# Side-chain replacements in a nanobody against a helix-turn-helix regulator

The target was a helix-turn-helix transcriptional regulator from Flavobacteriales.

Target sequence, possibly a single domain of the protein: MVDKIDFQKALGRRIKDLRETKNVSQAELAALCNFEKSNMNRIESGKTCPSSYTLYKISTALEVKLSEVTSVIS

Starting nanobody, numbered sequentially along the chain: QVQLQESGGGLVQPGGSLRLSCAASGSISSSNNAGWYRQVPGKERELVATITSRGRIGFADSARGRFTISRGNAKNTVYLQMNNLKPEDTAVYYCWSRNRLYRSPATWGQGTQVTVSS

A model of the two together, with the target as the first chain:
């Protein structure tokens, strides 16, 4: 079982990787999701555990499947 | 080589409105995202609004509810409608465009001054 903090870090890295692959800035993603930029930064750095609805908004903004965002543990 | 040209800036009283336009000198890819940043002297550029190639829009907190963003019919023009302007909105406004499928830097316009003076 993965520790919560390690899970949050892996999730944050996955979101950042997907965002950069789509050539979207952190500020742009936050604006598209109606988040404060500071909240987006906390998510990507693994300082918070986003809700499933938050992950859905991120996946929609990046035009990827939600399953791609949550594919952080093998 | 694509160039972006902003227009519509100027001096306006608080509570007033301005419409900024950004026109591309050549074809913009259907895969391009676009938007507006602004810069107050002595501060970093900050995002104002973005519009994706598929038409999704987003706003910074400072703009939400007061500004709108849209594309022209030919998709080589982007508009920023700014309503209920405040002195804090005084800045140079920059249009930008970026291809989301290629890793390439954004293309920026030269900027247009917006001054909201009480």
């Amino acid at each position: 079982m993965v520790d919560k903090i390690d899970f949050q870090k892996a999730l944050g890295r996955r979101i950042k990787d997907l965002r950069e692959t789509k050539n979207v800035s952190q500020a742009e993603l936050a604006a598209l999701c109606n988040f404060e930029k500071s909240n987006m930064n906390r998510i990507e750095s693994g300082k918070t555990c986003p809700s499933s609805y938050t992950l859905y908004k991120i996946s929609t903004a990046l035009e990827v499947k939600l399953s791609e965002v949550t594919s952080v543990i093998s | 080589q694509v160039q972006l040209q902003e227009s519509g800036g100027g001096l306006v009283q608080p509570g007033g409105s301005l419409r900024l336009s950004c026109a591309a000198s050549g074809s913009i890819s259907s895969s391009n995202n676009a938007g507006w940043y602004r810069q107050v002297p002595g501060k970093e550029r900050e995002l104002v609004a973005t519009i994706t190639s598929r038409g999704r829009i987003g706003f910074a907190d400072s703009a939400r509810g007061r500004f709108t963003i849209s594309r022209g019919n030919a998709k080589n023009t982007v508009y920023l409608q700014m309503n209920n302007l405040k002195p804090e909105d005084t800045a140079v406004y920059y249009c930008w465009s970026r291809n989301r499928l290629y890793r390439s830097p954004a293309t920026w316009g030269q900027g247009t001054q917006v001054t909201v003076s009480s």

All structures and binding effects described here were computational predictions, with no experimental measurement behind them.

## Round 1: L101D

Where L101D was made in the nanobody's CDR3, predicted affinity was preserved. Neither the leucine nor the aspartate kept a steady contact with the target, which probably explained why exchanging a hydrophobic side chain for a charged one mattered so little. The starting sequence remained the working design.

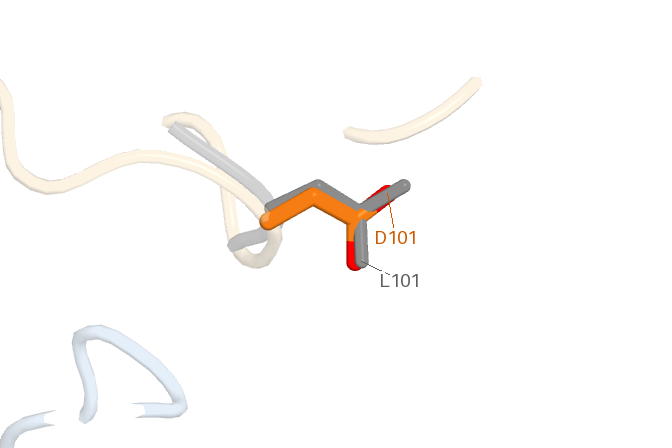
L101D is shown with no target residue near enough to draw; in the close-ups, the old side chain is gray, the new one orange and target residues blue. Dashes in these pictures mark polar contacts in a single prediction; only those that persist from model to model count as bonds in the text.

## Round 2: I57T and W96M

The pair I57T, in CDR2, and W96M, in CDR3, was flagged as a possible gain in predicted affinity. Threonine at 57 only grazed the target's L32, as isoleucine had. At 96, tryptophan had rested against the target's E28, whereas the slimmer methionine hardly reached it.

The new contacts arose elsewhere: the nanobody's framework Y37 formed a hydrogen bond to the target's E28, and its R56 settled against the target's L32. Removing the bulky ring may have given Y37 access to the glutamate, but this round could not separate the two replacements. Both entered the working design.

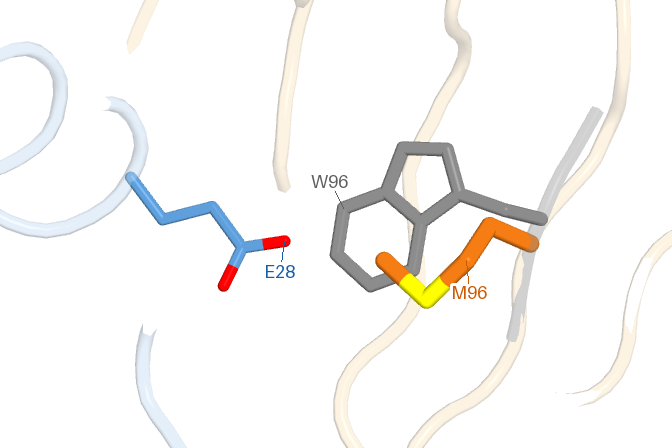
W96M is shown beside the target's E28.

## Round 3: R98N

The computed effect of R98N, in CDR3, was neutral for binding. Arginine had lain against the target's N23 and formed a salt bridge with its E28. Asparagine gave up the bridge but stayed against N23 and hydrogen-bonded to its backbone.

Meanwhile, the nanobody's T50 gained contact with the target's E28, its R56 left the target's L32, and its R103 lost a hydrogen bond to the backbone of the target's E20. Gains and losses apparently balanced, suggesting that the salt bridge was dispensable. The working design kept R98.

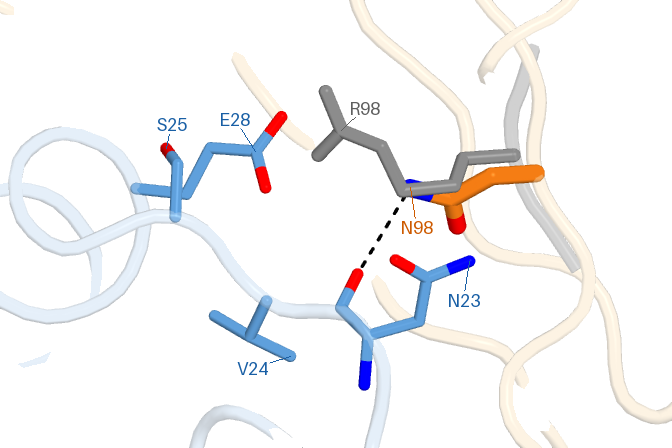
R98N is shown with the target's N23, V24, S25 and E28.

## Round 4: T50I

The T50I variant was predicted to bind the target better. Threonine at this CDR2 position had leaned on the target's L32, and isoleucine engaged both L32 and E28, a turn apart on the same helix. Isoleucine retains threonine's branched shape but is larger and entirely nonpolar, so it plausibly made a better partner for the leucine and for the hydrocarbon stem of the glutamate. T50I joined the working design.

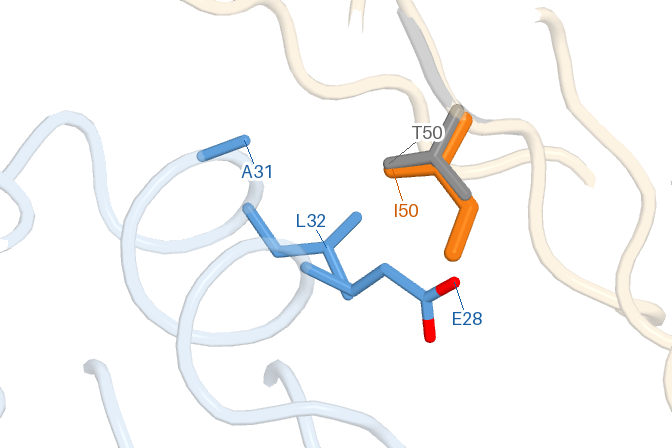
T50I is shown with the target's E28, A31 and L32.

## Round 5: N99I

N99I, in CDR3, was a probable wash in the predictions. Asparagine and isoleucine both hydrogen-bonded to the target's N23 through their own backbone, an interaction that need not depend on the side chain. The nanobody's Y102 also gained a main-chain hydrogen bond with the target's T21, without evident benefit. N99 was retained.

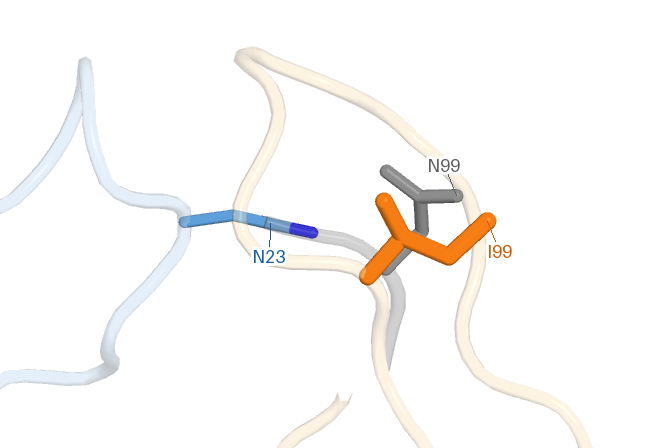
N99I is shown next to the target's N23.

## Round 6: I50E, T57F and R100N

Computationally, the nanobody carrying I50E and T57F in CDR2 and R100N in CDR3 bound far less favorably than the working design. It could not be placed reliably on the target, so its contacts were unknown.

Previously, I50 had fitted against the target's E28 and L32, T57 had brushed L32, and R100 had formed a salt bridge with the target's E63. Glutamate at 50 would have brought negative charge beside an acid and a leucine, phenylalanine would have added bulk, and asparagine could not have kept the bridge. Any of these might have contributed, and all were discarded.

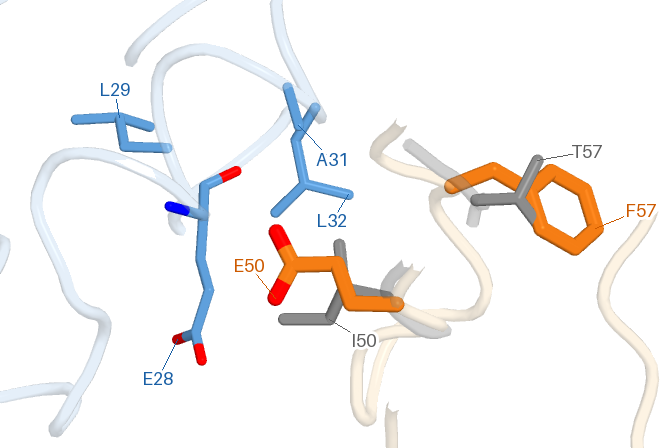
I50E and T57F are laid onto the earlier design's pose, with the target's E28, L29, A31 and L32.

## Round 7: F59Y

With F59Y in CDR2, modelled affinity held steady. Phenylalanine and tyrosine each made only glancing contact with the target's A31, and the added hydroxyl found no partner on the target. The position appeared peripheral, and the working design kept F59.

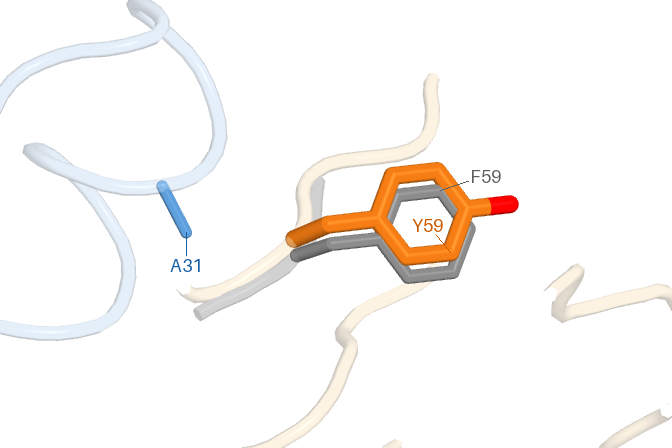
F59Y is shown near the target's A31.

## Round 8: S53E and G58A

Together, the CDR2 replacements S53E and G58A raised a flag for a large predicted loss of affinity. Serine at 53 had made no lasting contact, but glutamate placed a negative charge near the target's E63. Glycine at 58 had just skimmed the target's A31 and L32, while alanine pressed against both.

That closer contact came with losses: the nanobody's I50 and T52 no longer packed against the target's L32, nor its framework R64 against the target's N34. New hydrogen bonds, from the nanobody's R56 to the L32 backbone and from its R103 to the target's T21, evidently did not compensate. Charge repulsion, a methyl group wedging the surfaces apart, or both could have been responsible. Neither replacement was kept.

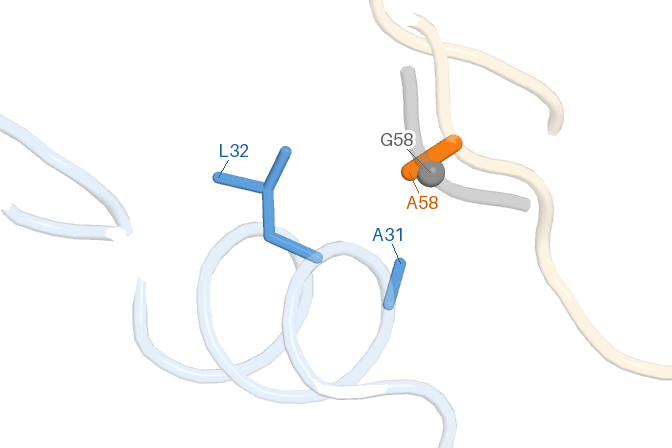
G58A is shown with the target's A31 and L32.

## Round 9: R98M and Y102I

The combination of R98M and Y102I, both in CDR3, was computed to be unfavorable for binding. Methionine stayed against the target's N23 but could not reproduce arginine's salt bridge to the target's E28. Tyrosine at 102 had no steady contact in the working design, whereas isoleucine hydrogen-bonded to N23 through its backbone.

The nanobody's S104 lost its own backbone bond to N23, while its R56 and R100 gained contact with the target's A61 and K22, respectively. Because round 3 had tolerated loss of the salt bridge, that loss alone was an incomplete explanation, and a shift in the loop may have contributed. The working design was unchanged.

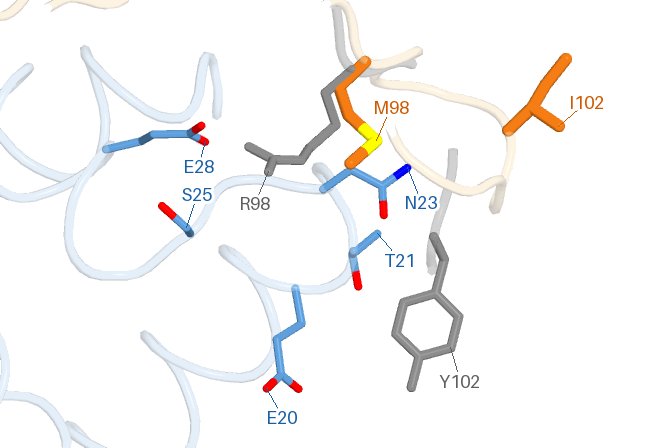
R98M and Y102I are shown with the target's E20, T21, N23, S25 and E28.

## Round 10: F59M and R98H

The variant with F59M in CDR2 and R98H in CDR3 was expected to bind the target worse. Methionine, like phenylalanine, scarcely met the target's A31. Histidine lost the salt bridge to the target's E28 but remained against the target's N23, hydrogen-bonding to both its side chain and its backbone.

The nanobody's R100 also came close to the target's K22, pairing like charges. The contacts did not clearly explain the decline, although they showed that added hydrogen bonds were no guarantee of a predicted gain. Both replacements were dropped.

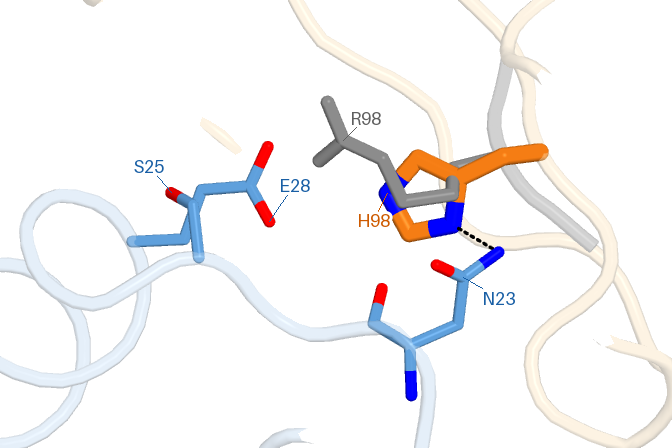
R98H is shown with the target's N23, S25 and E28.

## Round 11: I50D and R54S

I50D with R54S, both in CDR2, was a probable impairment, and the predicted loss was large. No dependable binding arrangement emerged. Isoleucine had covered the target's E28 and L32, and arginine had lain along the target's E63 in a salt bridge.

Aspartate would have set an acid beside E28, while serine lacked both the charge and the reach of arginine. As in round 6, an acid at 50 accompanied a steep decline, though again it was not tested alone. I50 and R54 stayed.

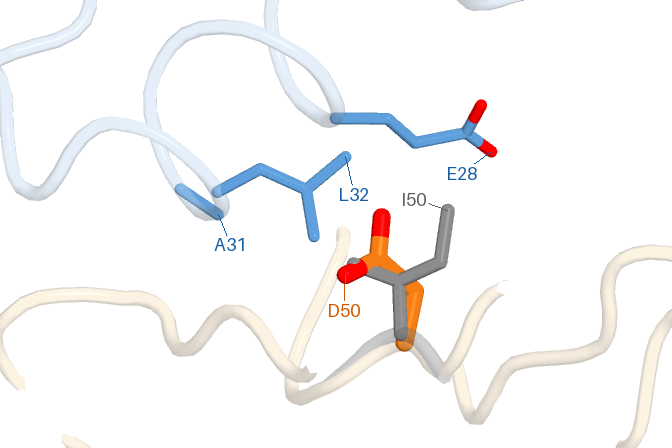
I50D is laid onto the earlier design's pose, with the target's E28, A31 and L32.

## Round 12: M96W

Computationally, the nanobody carrying M96W bound comparably to the working design. Restoring the original CDR3 tryptophan turned a faint contact with the target's E28 back into a firm one, while the nanobody's R100 approached the like-charged K22 of the target.

This reversal weakened the idea that removing the ring had driven the gain in round 2. I57T may have mattered more, although the intervening T50I made the comparison inexact. The working design kept M96.

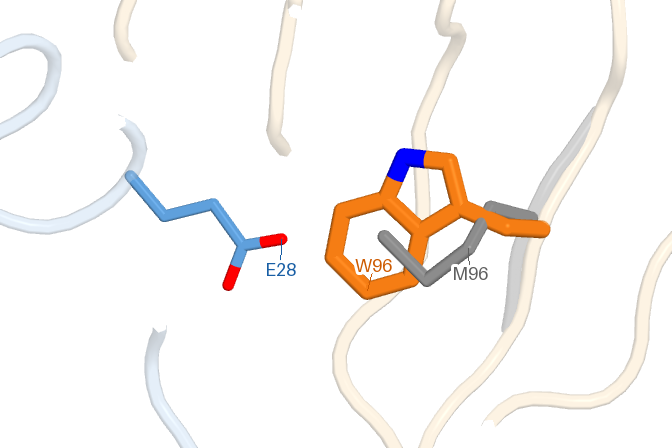
M96W is shown beside the target's E28.

## Round 13: G58I and R100N

Where G58I in CDR2 and R100N in CDR3 were combined, predicted affinity fell sharply, and the calculation gave no trustworthy complex. Glycine had sat at the edge of the target's A31 and L32, where a branched side chain might not have fitted. Asparagine at 100 would have forfeited arginine's salt bridge to the target's E63.

Both positions had featured in earlier large losses, always alongside other replacements, so neither could be singled out. The working design stood.

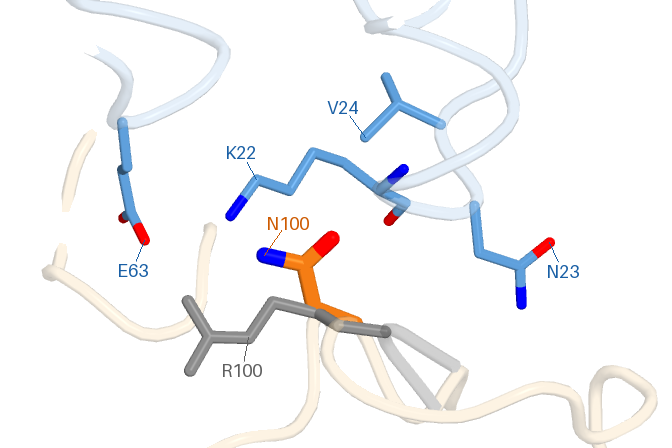
R100N is laid onto the earlier design's pose, with the target's K22, N23, V24 and E63.

## Round 14: R100F, L101D and Y102T

The CDR3 set R100F, L101D and Y102T was flagged as a possible gain in computed affinity. Phenylalanine surrendered arginine's salt bridge to the target's E63 and instead nestled among the target's K22, V24, L62 and E63. The valine, the leucine and the stems of the charged residues offered a plausible nonpolar seat for the ring.

Leucine at 101 and tyrosine at 102 had made no steady contacts. Aspartate now lay against the target's K22, forming a salt bridge and a main-chain hydrogen bond, and threonine lightly touched the target's E20, T21 and N23. The nanobody's R56 also gained hydrogen bonds to the backbone of the target's T60 and A61.

L101D alone had made no such contacts in round 1, so its new role probably depended on the changed surroundings. Removing the neighboring positive charge at 100 may have let the loop approach K22. All three replacements entered the working design, with credit belonging to the set.

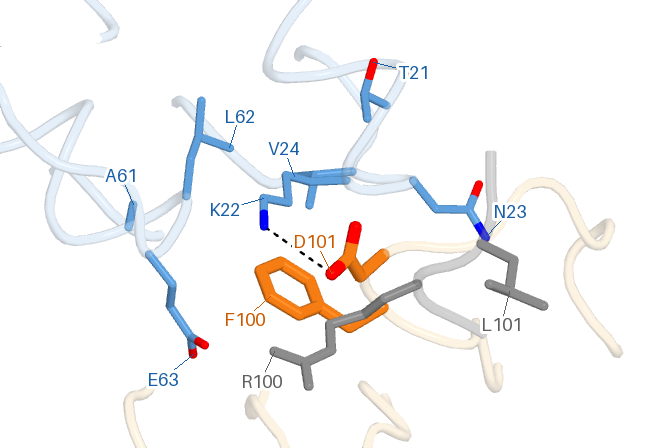
R100F and L101D are shown with the target's T21, K22, N23, V24, A61, L62 and E63.

## Round 15: N33I and M96K

The predicted effect of N33I in CDR1 with M96K in CDR3 was strongly unfavorable for binding. Isoleucine lost asparagine's slight contact with the target's V24. Lysine formed a salt bridge with the target's E28, which methionine had only brushed.

The nanobody's R56 exchanged its bonds to the backbone of the target's T60 and A61 for one to the T60 side chain, and it also packed against the target's L32 and bonded to that backbone. The nanobody's R64 no longer rested on the target's N34. The new salt bridge may not have repaid the cost of stripping water from the lysine, or N33I may have disturbed the loops. Neither replacement was adopted.

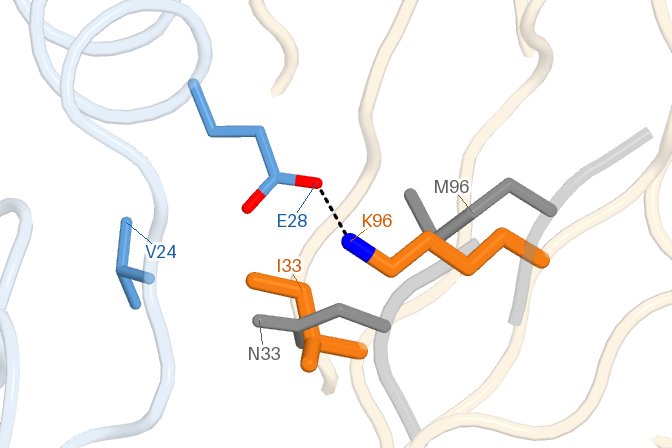
M96K and N33I are shown with the target's V24 and E28.

## Round 16: R98T and N99D

The variant with R98T and N99D in CDR3 was modelled to bind about as well as the working design. Threonine lost arginine's salt bridge to the target's E28 and kept only a trace of its contact with the target's N23. Aspartate preserved the backbone hydrogen bond from position 99 to N23, as isoleucine had in round 5.

The nanobody's R56 also lost its bonds to the backbone of the target's T60 and A61, so these, like the salt bridge, appeared nonessential. R98 and N99 were retained.

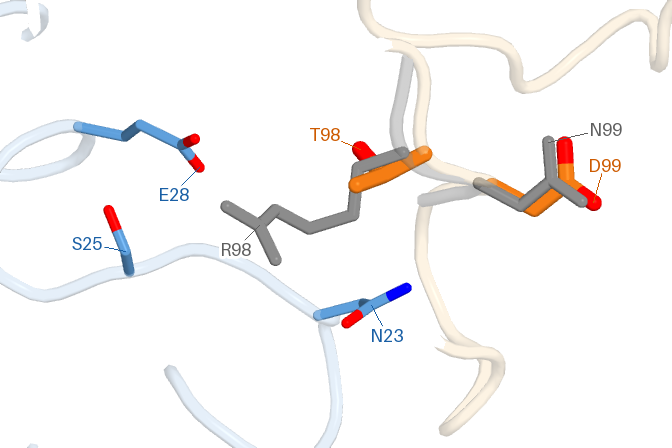
R98T and N99D are shown with the target's N23, S25 and E28.

## Round 17: R54K

R54K, in CDR2, probably made no difference to predicted binding. Lysine lay along the target's E63 and formed a salt bridge with it, just as arginine had. A long, positively charged side chain seemed sufficient, and the working design kept R54.

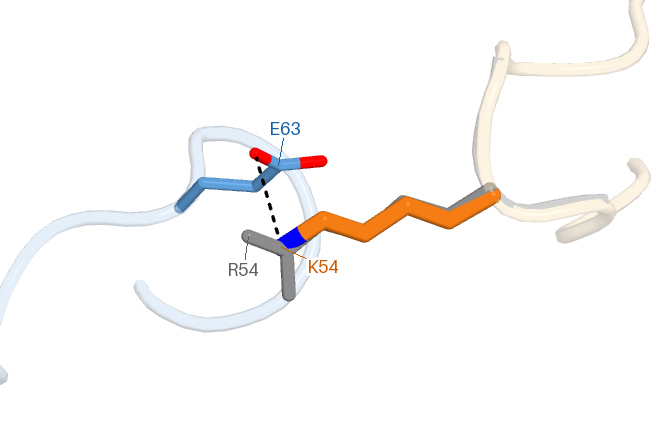
R54K is shown beside the target's E63.

## The final design and the target's preferences

The best design overall was that of round 14, carrying T50I, I57T, W96M, R100F, L101D and Y102T. It was predicted to bind far better than the starting nanobody, and its interface was modelled with confidence.

Final sequence: QVQLQESGGGLVQPGGSLRLSCAASGSISSSNNAGWYRQVPGKERELVAIITSRGRTGFADSARGRFTISRGNAKNTVYLQMNNLKPEDTAVYYCMSRNFDTRSPATWGQGTQVTVSS

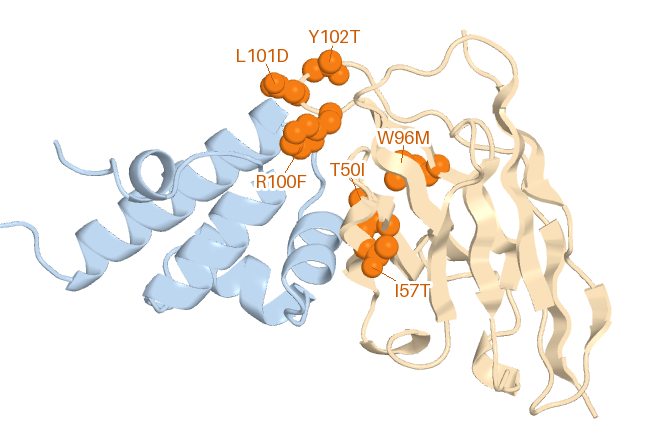
The final complex is shown with the target in pale blue, the nanobody in pale orange and the side chains that differ from the start as orange spheres.

Against the target helix bearing E28, A31 and L32, the predictions favored nonpolar packing. Isoleucine at nanobody position 50 was the only replacement to give a gain on its own, and it was flanked by the nanobody's L47 and T52, with Y37 hydrogen-bonding to E28. Around the target's K22, V24 and L62, they favored an aromatic ring at 100 and an acid at 101, introduced together with threonine at 102. The target's E63 suited a long basic side chain at 54, whether arginine or lysine, and also paired with the nanobody's R56.

The target's N23 was held by backbone hydrogen bonds from nanobody positions 99 and 104, and the side chain at 99 could vary widely. Position 59 accepted phenylalanine or tyrosine, and 96 accepted methionine or tryptophan. Position 98 tolerated arginine, asparagine or threonine, whereas methionine and histidine appeared in poorer pairs.

The predictions disfavored variants with an acid at 50 or 53, near the target's glutamates, as well as those with anything larger than glycine at 58, serine at 54, asparagine at 100, or lysine at 96 with isoleucine at 33. Each warning came from combined replacements and was correspondingly tentative. Overall, the predictions favored close nonpolar fit bordered by complementary charges, and an extra hydrogen bond or salt bridge was not enough by itself.